Side-chain swaps in a minibinder against hemoglobin subunit alpha

The target is hemoglobin subunit alpha from Hemitrygon akajei.

Target sequence: VLSSQNKKAIEELGNLIKANAEAWGADALARLFELHPQTKTYFSKFSGFEACNEQVKKHGKRVMNALADATHHLDNLHLHLEDLARKHGENLLVDPHNFHLFADCIVVTLAVNLQAFTPVTHCAVDKFLELVAYELSSCYR

Starting binder sequence: SFADVFKSREEMRANIEEIERVADELWEEYEAEDDLNDDDANQVALIHFYLVLRASRLREILNQ

Structure prediction before any mutation:
Amino acid sequence: VLSSQNKKAIEELGNLIKANAEAWGADALARLFELHPQTKTYFSKFSGFEACNEQVKKHGKRVMNALADATHHLDNLHLHLEDLARKHGENLLVDPHNFHLFADCIVVTLAVNLQAFTPVTHCAVDKFLELVAYELSSCYR
Amino acid sequence: SFADVFKSREEMRANIEEIERVADELWEEYEAEDDLNDDDANQVALIHFYLVLRASRLREILNQ
């Protein structure tokens, strides 16, 4: 459950992410590929994995825009994320352990791109990503 | 620990393979160059990103 103060901080984060989505998204993906090289196997059609690569820029921008958009649907986040999951009609085994793994991976990626990470921003990012991970897990249960 | 969630390494591997299958299906359904509905393409990218990270972390653990 998010307080009004948390919602405001998360929404402000979303505006910042949206304003920087291409540059930060590209940088985030490039750092992901460098830190976790095995993830490249899921992007086998990409011509390269550096931040300057056009496929990396396009995909990174999409990820960041989706996160930014989610920050403006905090009161109905489940419904906001459920629409796409319903199209596939599949349930994955929910592993509560994976909430922490997902959050850790995303926090590292965003922290590298945000450059200035105040305690207030860090707290907001943690809570938001925990909520997103929870909702995504429920959609693919 | 992660091992406490899965009864065996084989169960963990099966879960990873199912995650990877879903990620591949998402990618095939929404091509990177086809974004007539930008909101759907953005959400596919986020969900795919989540699944790839989950699978990658579990494979890293499985191989330790």

All structures and binding outcomes here are computed predictions, untested by experiment.

1. Problem: Would a binder variant with A32->S (helix 1), D35->E (loop), Q43->L and L46->V (helix 2) be preferred over the starting design, which serves as the reference? Solution: No; neither is predicted to bind better. In the reference, Q43 hydrogen-bonds to target H80 and L46 rests against target A66 and L67, while A32 and D35 lack lasting contacts. The variant cannot be placed reliably on the target, so contacts cannot explain the tie. Only improvements are carried forward.

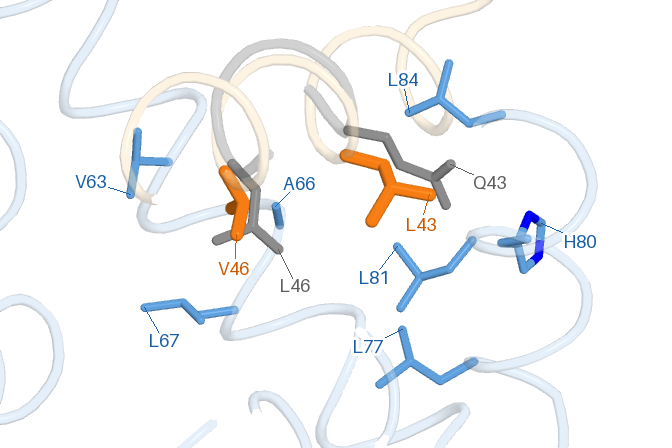
L46->V and Q43->L near target A66, L67 and H80, with old side chains gray, new ones orange and target residues blue. Here and below, any dashes link polar atoms that lie close in one sampled model; a bond that most other predictions lack is treated as absent in the text.

2. Problem: State whether V5->R (loop) with Y50->F (helix 2) is favourable or unfavourable for binding. Solution: Favourable, by a large predicted margin. Y50 lies against target L136, whereas F50 nestles among target V94, P96, F99, A133, L136 and S137. Shedding the hydroxyl may help the ring settle into this largely nonpolar pocket, at least with its present neighbours. Binder position 5 has no stable contact either way, but its contribution is not isolated. This variant becomes the reference.

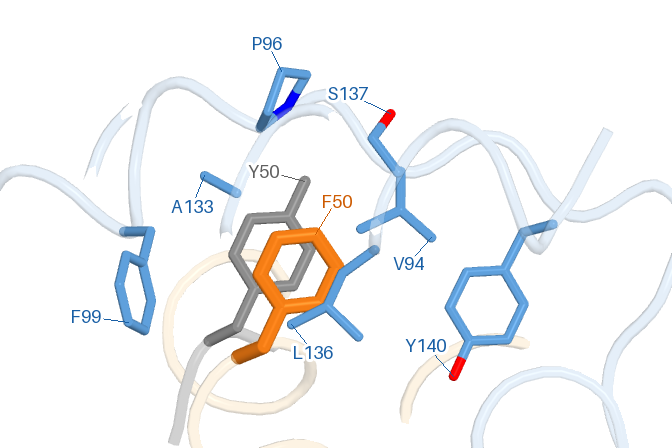
Y50->F among target V94, P96, F99, A133 and L136.

3. Problem: Would I19->F (helix 1) with L53->Y (helix 2) tighten or loosen the grip on the target? Solution: Loosen it greatly, as modelled. F19 loses the hold of I19 on target L92 and V94. Y53 keeps target L32 but leaves F99 for H36, L101 and C105, and the binder shifts. One or both rings may be too bulky for sites that accommodate aliphatic side chains.

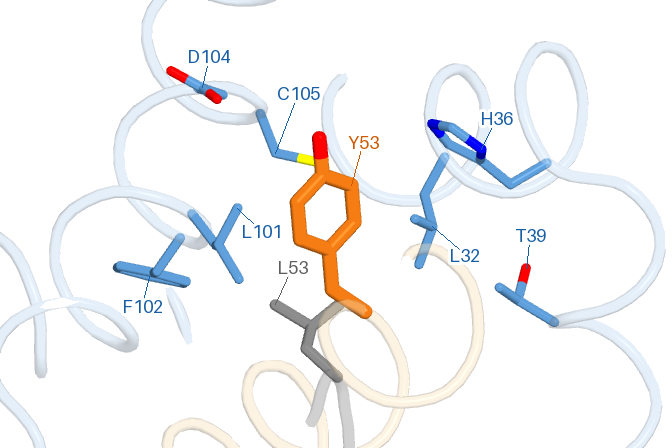
L53->Y near target L32, H36, L101 and C105.

4. Problem: Would L26->T and E31->T (helix 1) with S56->Q and E60->T (helix 2) be preferred over the reference? Solution: No; predicted binding is similar. Binder positions 26 and 60 lose target H88 and Q38 respectively, and T31 replaces a salt bridge to target K45 with a hydrogen bond. Q56 adds target Q38 and the binder repositions, so new contacts may offset the losses.

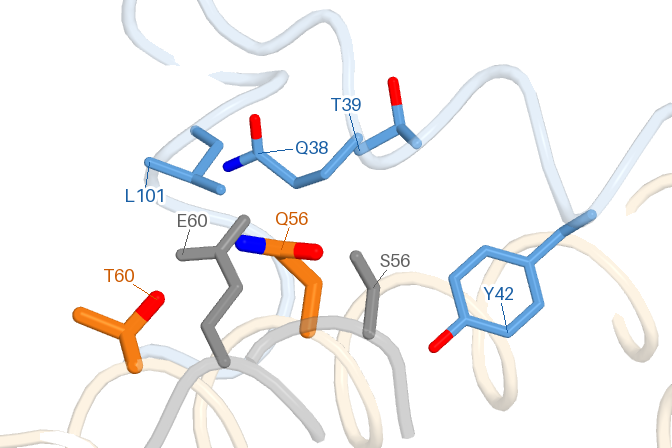
S56->Q and E60->T near target Q38, T39 and Y42.

5. Problem: Is F49->M with R57->K, both in helix 2, favourable or unfavourable? Solution: Slightly favourable in the prediction. M49 retains target L32 and F102 while giving up L29 and F43, and K57 meets target N98 as arginine does. Binder A45, F50 and L53 gain contacts, perhaps because flexible methionine lets the helix settle, though either swap could be responsible. Both enter the reference.

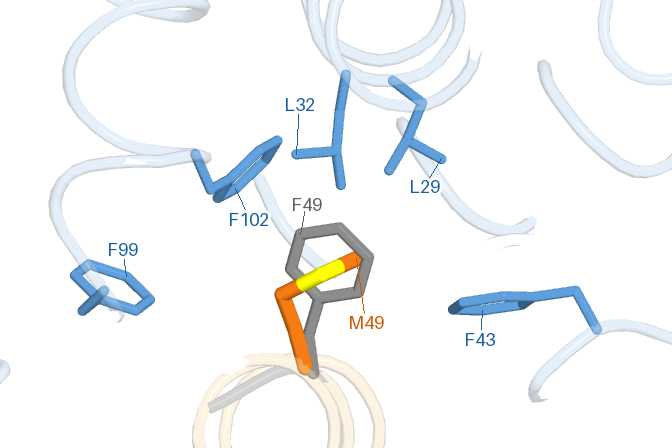
F49->M among target L29, L32, F43 and F102.

6. Problem: Would N42->E with M49->I, both in helix 2, tighten or loosen the grip? Solution: Neither, the prediction suggests. E42 adds a hydrogen bond to target N65 but brings its negative charge near target D69, possibly cancelling the benefit. I49 keeps target F102 and trades L32 for similarly nonpolar V63.

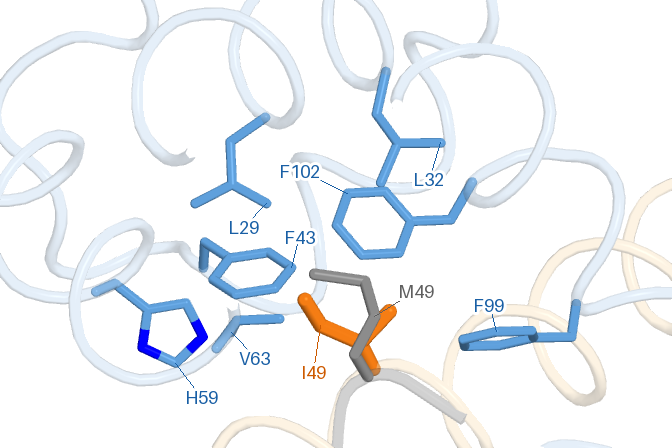
M49->I among target L32, V63 and F102.

7. Problem: Would the variant with E20->F (helix 1) and E60->Q (helix 2) be preferred for engaging the target? Solution: No, the reference is predicted to bind far better. F20 still touches target Y42 but cannot form the hydrogen bond that E20 makes with it. Q60 leans more closely on target Q38, while binder R21 and E25 lose hydrogen bonds to target H88. The missing polar links are a plausible cause, though the swaps are not separated.

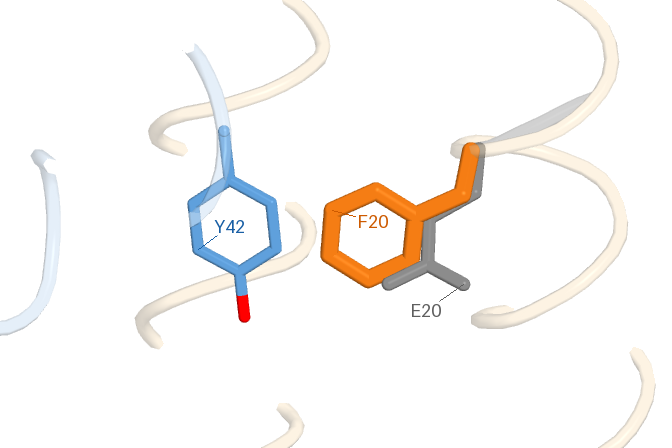
E20->F beside target Y42.

8. Problem: State whether H48->Y with R54->E, both in helix 2, is favourable or unfavourable. Solution: Neither; it looks neutral as modelled. Y48 stays against target F43 and adds a hydrogen bond to the backbone of target Y42. E54 keeps its bond to target N98 and adds one to the D95 backbone. Losses elsewhere, including binder I19 against target V94, may balance these gains.

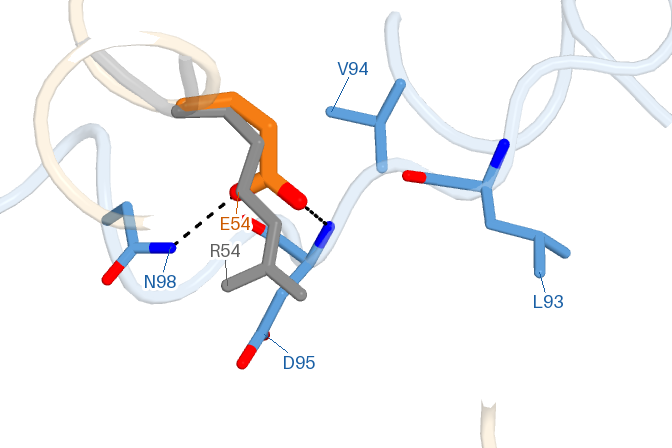
R54->E near target V94, D95 and N98.

9. Problem: Would Y30->A (helix 1) with R54->Q (helix 2) tighten or loosen the grip? Solution: Tighten it slightly, by prediction. A30 only grazes target R62, on which Y30 rests. Q54 preserves the hydrogen bond to target N98 and adds one to the D95 backbone. A neutral amide may suit this acidic neighbourhood, but E54 makes the same bonds in variant 8 without a gain, and removing the tyrosine could also matter. Both swaps join the reference.

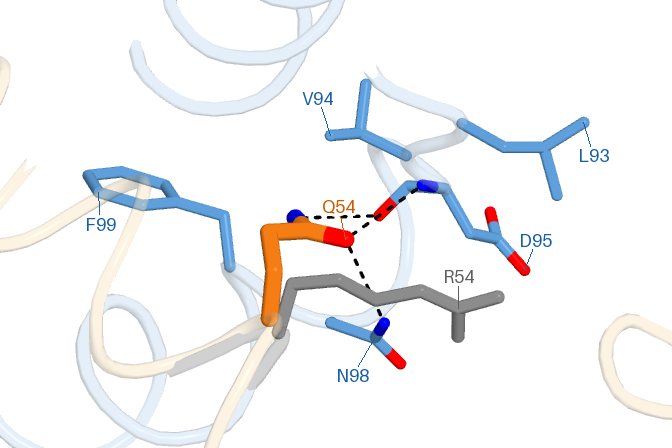
R54->Q near target V94, D95, N98 and F99.

10. Problem: Would E18->R (helix 1) with D40->R (helix 2) be preferred over the reference? Solution: No; neither is expected to bind better. Binder position 18 exchanges contact with target L92 for a hydrogen bond to the N91 backbone. Position 40 touches target L84 with either charge. The reversals appear to rearrange contacts without a net benefit.

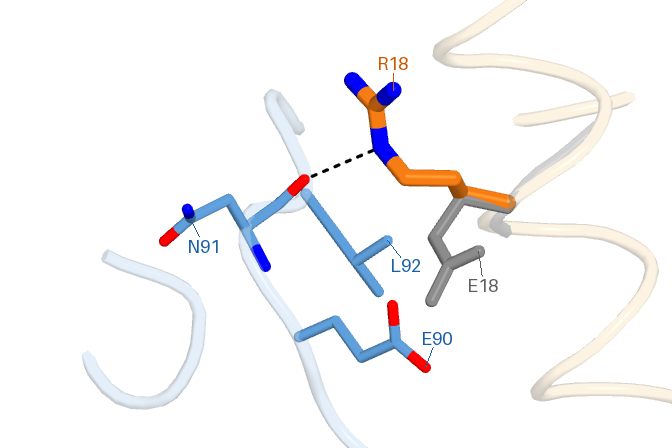
E18->R near target E90, N91 and L92.

11. Problem: Is W27->I (helix 1) with M49->I (helix 2) favourable or unfavourable? Solution: Neither; computed binding is about level. The smaller I27 keeps target F43 but loses F46 and H59. I49 leaves target L32 and reaches L29, F43 and H59, while binder H48 also engages H59. Helix 2 may thus cover for the missing tryptophan ring.

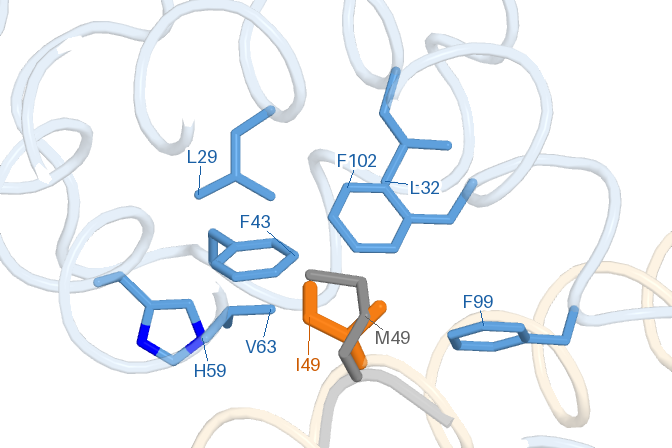
M49->I among target L29, F43, H59 and F102.

12. Problem: Would F2->T (loop) with M49->F (helix 2) tighten or loosen the grip? Solution: Likely neither, as modelled. F2 lies along target L93, V94 and D95, whereas T2 merely brushes D95. F49 regains target L29 and F43, so extra burial there may compensate for weaker packing by the binder's tail.

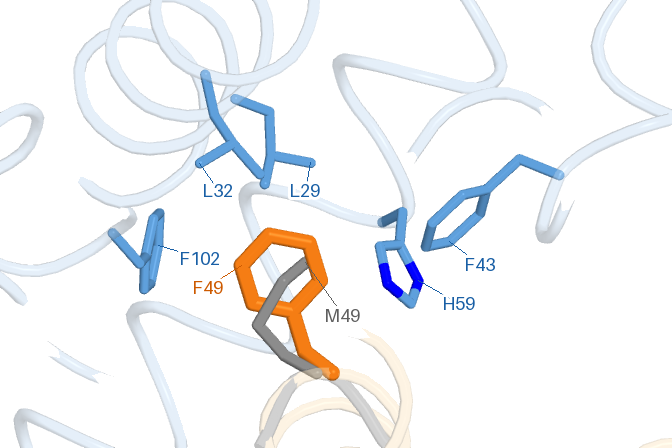
M49->F among target L29, L32, F43 and F102.

13. Problem: Would the variant with D40->R, V44->A, L46->F and F50->Y, all in helix 2, be preferred? Solution: Yes, it is predicted to bind better. R40 forms a salt bridge with target D83, despite nearby K87, and A44 largely withdraws from target L84. F46 keeps target A66, L67 and F99 and extends to V63, V132 and L136, plausibly filling nonpolar space better. Y50 gives up target V94, S137 and Y140 but hydrogen-bonds to the A133 backbone, a partner it lacks in the starting design, which may make its hydroxyl acceptable here. No single swap can take the credit, and all four enter the reference.

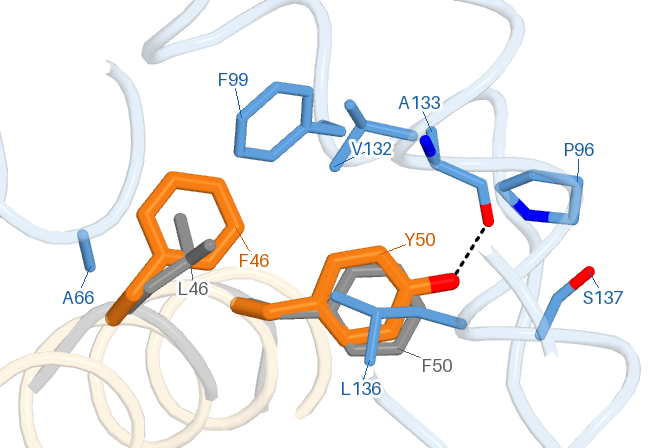
F50->Y and L46->F among target A66, F99, V132, A133 and L136.

14. Problem: State whether A30->E (helix 1) with M49->I (helix 2) is favourable or unfavourable. Solution: Neither; the predicted effect is neutral. A30 bonds to target R62 through its backbone, whereas E30 forms a salt bridge with it and a hydrogen bond to target H59. However, binder E31 loses its own bridge to R62 and I49 loses target L32, so the new attraction may mostly replace existing ones.

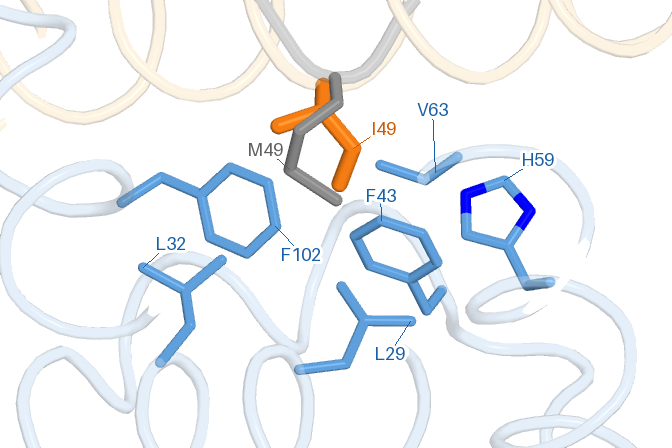
M49->I near target L32, F43 and F102.

15. Problem: Would I19->L (helix 1) with D39->A, N42->D and F46->L (helix 2) tighten or loosen the grip? Solution: Neither is expected. L19 retains target L92, A39 removes a like charge near target D69, and D42 adds a salt bridge to target R62. L46 loses target V63, V132 and L136. Better charge matching may offset poorer nonpolar filling.

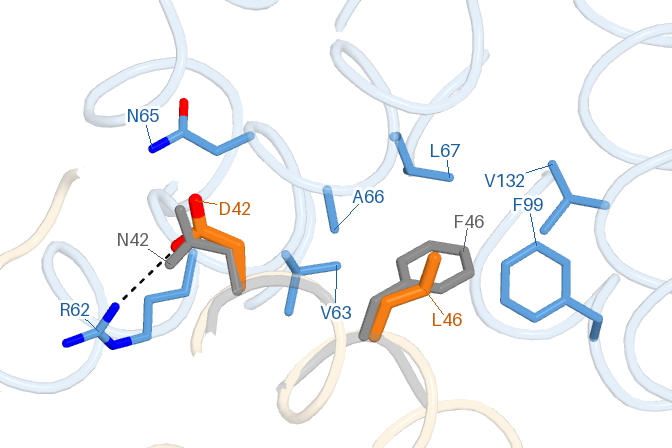
F46->L and N42->D near target R62, N65, A66, L67 and F99.

16. Problem: Would N37->Y (loop) with H48->W (helix 2) be preferred over the reference? Solution: No; their computed binding is similar. N37 only skims the target, while Y37 touches target K18 and hydrogen-bonds to K61. W48 spreads from target F43 to Y42 and H59, but binder W27 loses F43 and H59. The tryptophans may compete for the same surface.

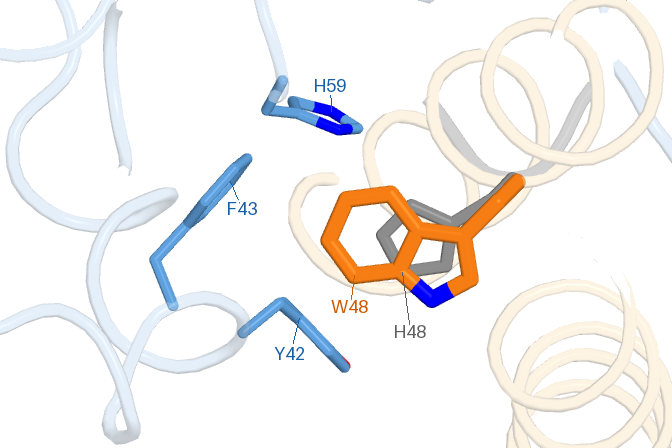
H48->W beside target Y42, F43 and H59.

17. Problem: Is I47->L with S56->A, both in helix 2, favourable or unfavourable? Solution: Neither; it looks neutral in the prediction. L47 meets target L84, A85 and L136 just as I47 does, and binder position 56 remains on the fringe of target Q38, T39 and Y42. Such conservative swaps seem to preserve the fit.

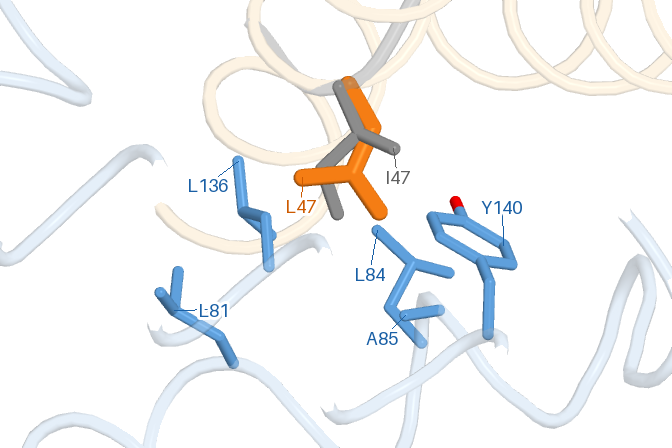
I47->L among target L84, A85 and L136.

18. Problem: Would Q43->F with E60->H, both in helix 2, tighten or loosen the grip? Solution: Loosen it, as modelled. Binder F43 lies against target A66, D69, N76, L77 and H80, but forfeits the hydrogen bond of Q43 to the H80 backbone. H60 loses the bond of E60 to target Q38, and binder N15 and I19 disengage from target L93 and L92. The ring's new contacts apparently fail to repay these losses, though either swap could be responsible.

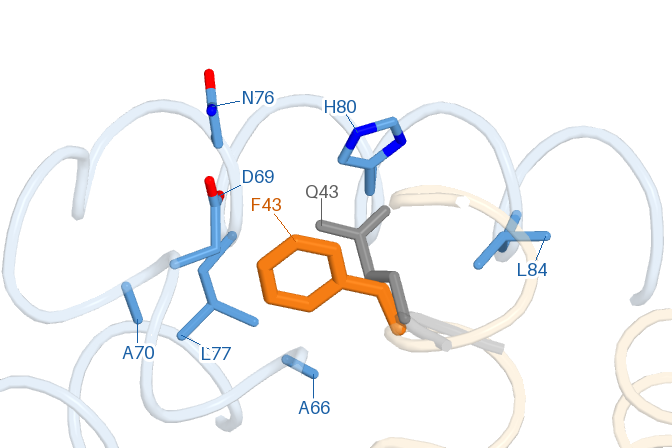
Q43->F near target A66, D69, N76, L77 and H80.

The best design overall is variant 13, predicted to bind far better than the start. It carries V5->R, Y30->A, D40->R, V44->A, L46->F, F49->M, R54->Q and R57->K, with tyrosine restored at position 50.

Final binder sequence: SFADRFKSREEMRANIEEIERVADELWEEAEAEDDLNDDRANQAAFIHMYLVLQASKLREILNQ

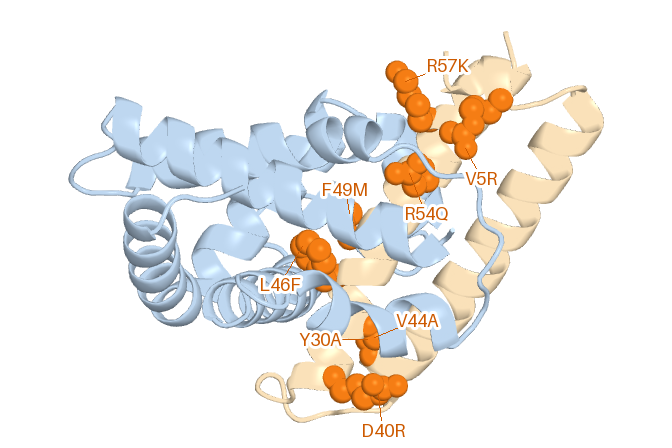
The whole final complex, with the target pale blue, the binder pale orange and side chains that differ from the start as orange spheres.

The predictions favour a binder whose helix 2 supplies a hydrophobic core: F46 against target V63, L67 and F99, isoleucine or leucine at 47 against target L84 and L136, and M49 and L53 against target L32 and F102. Binder position 49 also tolerates isoleucine or phenylalanine in the combinations tried. Position 50 suits a ring, either phenylalanine or a tyrosine that can hydrogen-bond to the backbone of target A133. On helix 1, an aliphatic residue at 19 covers target L92.

Around this core, the predictions favour polar partners: binder E20 for target Y42, Q43 for target H80, Q54 for target D95 and N98, and E60 for target Q38, with R40 able to pair with target D83. They argue against aromatic swaps at binder positions 19, 20, 43 and 53, although each of those comes with a second swap that could share the blame. An added hydrogen bond or salt bridge often brings no predicted gain when other contacts are lost alongside it.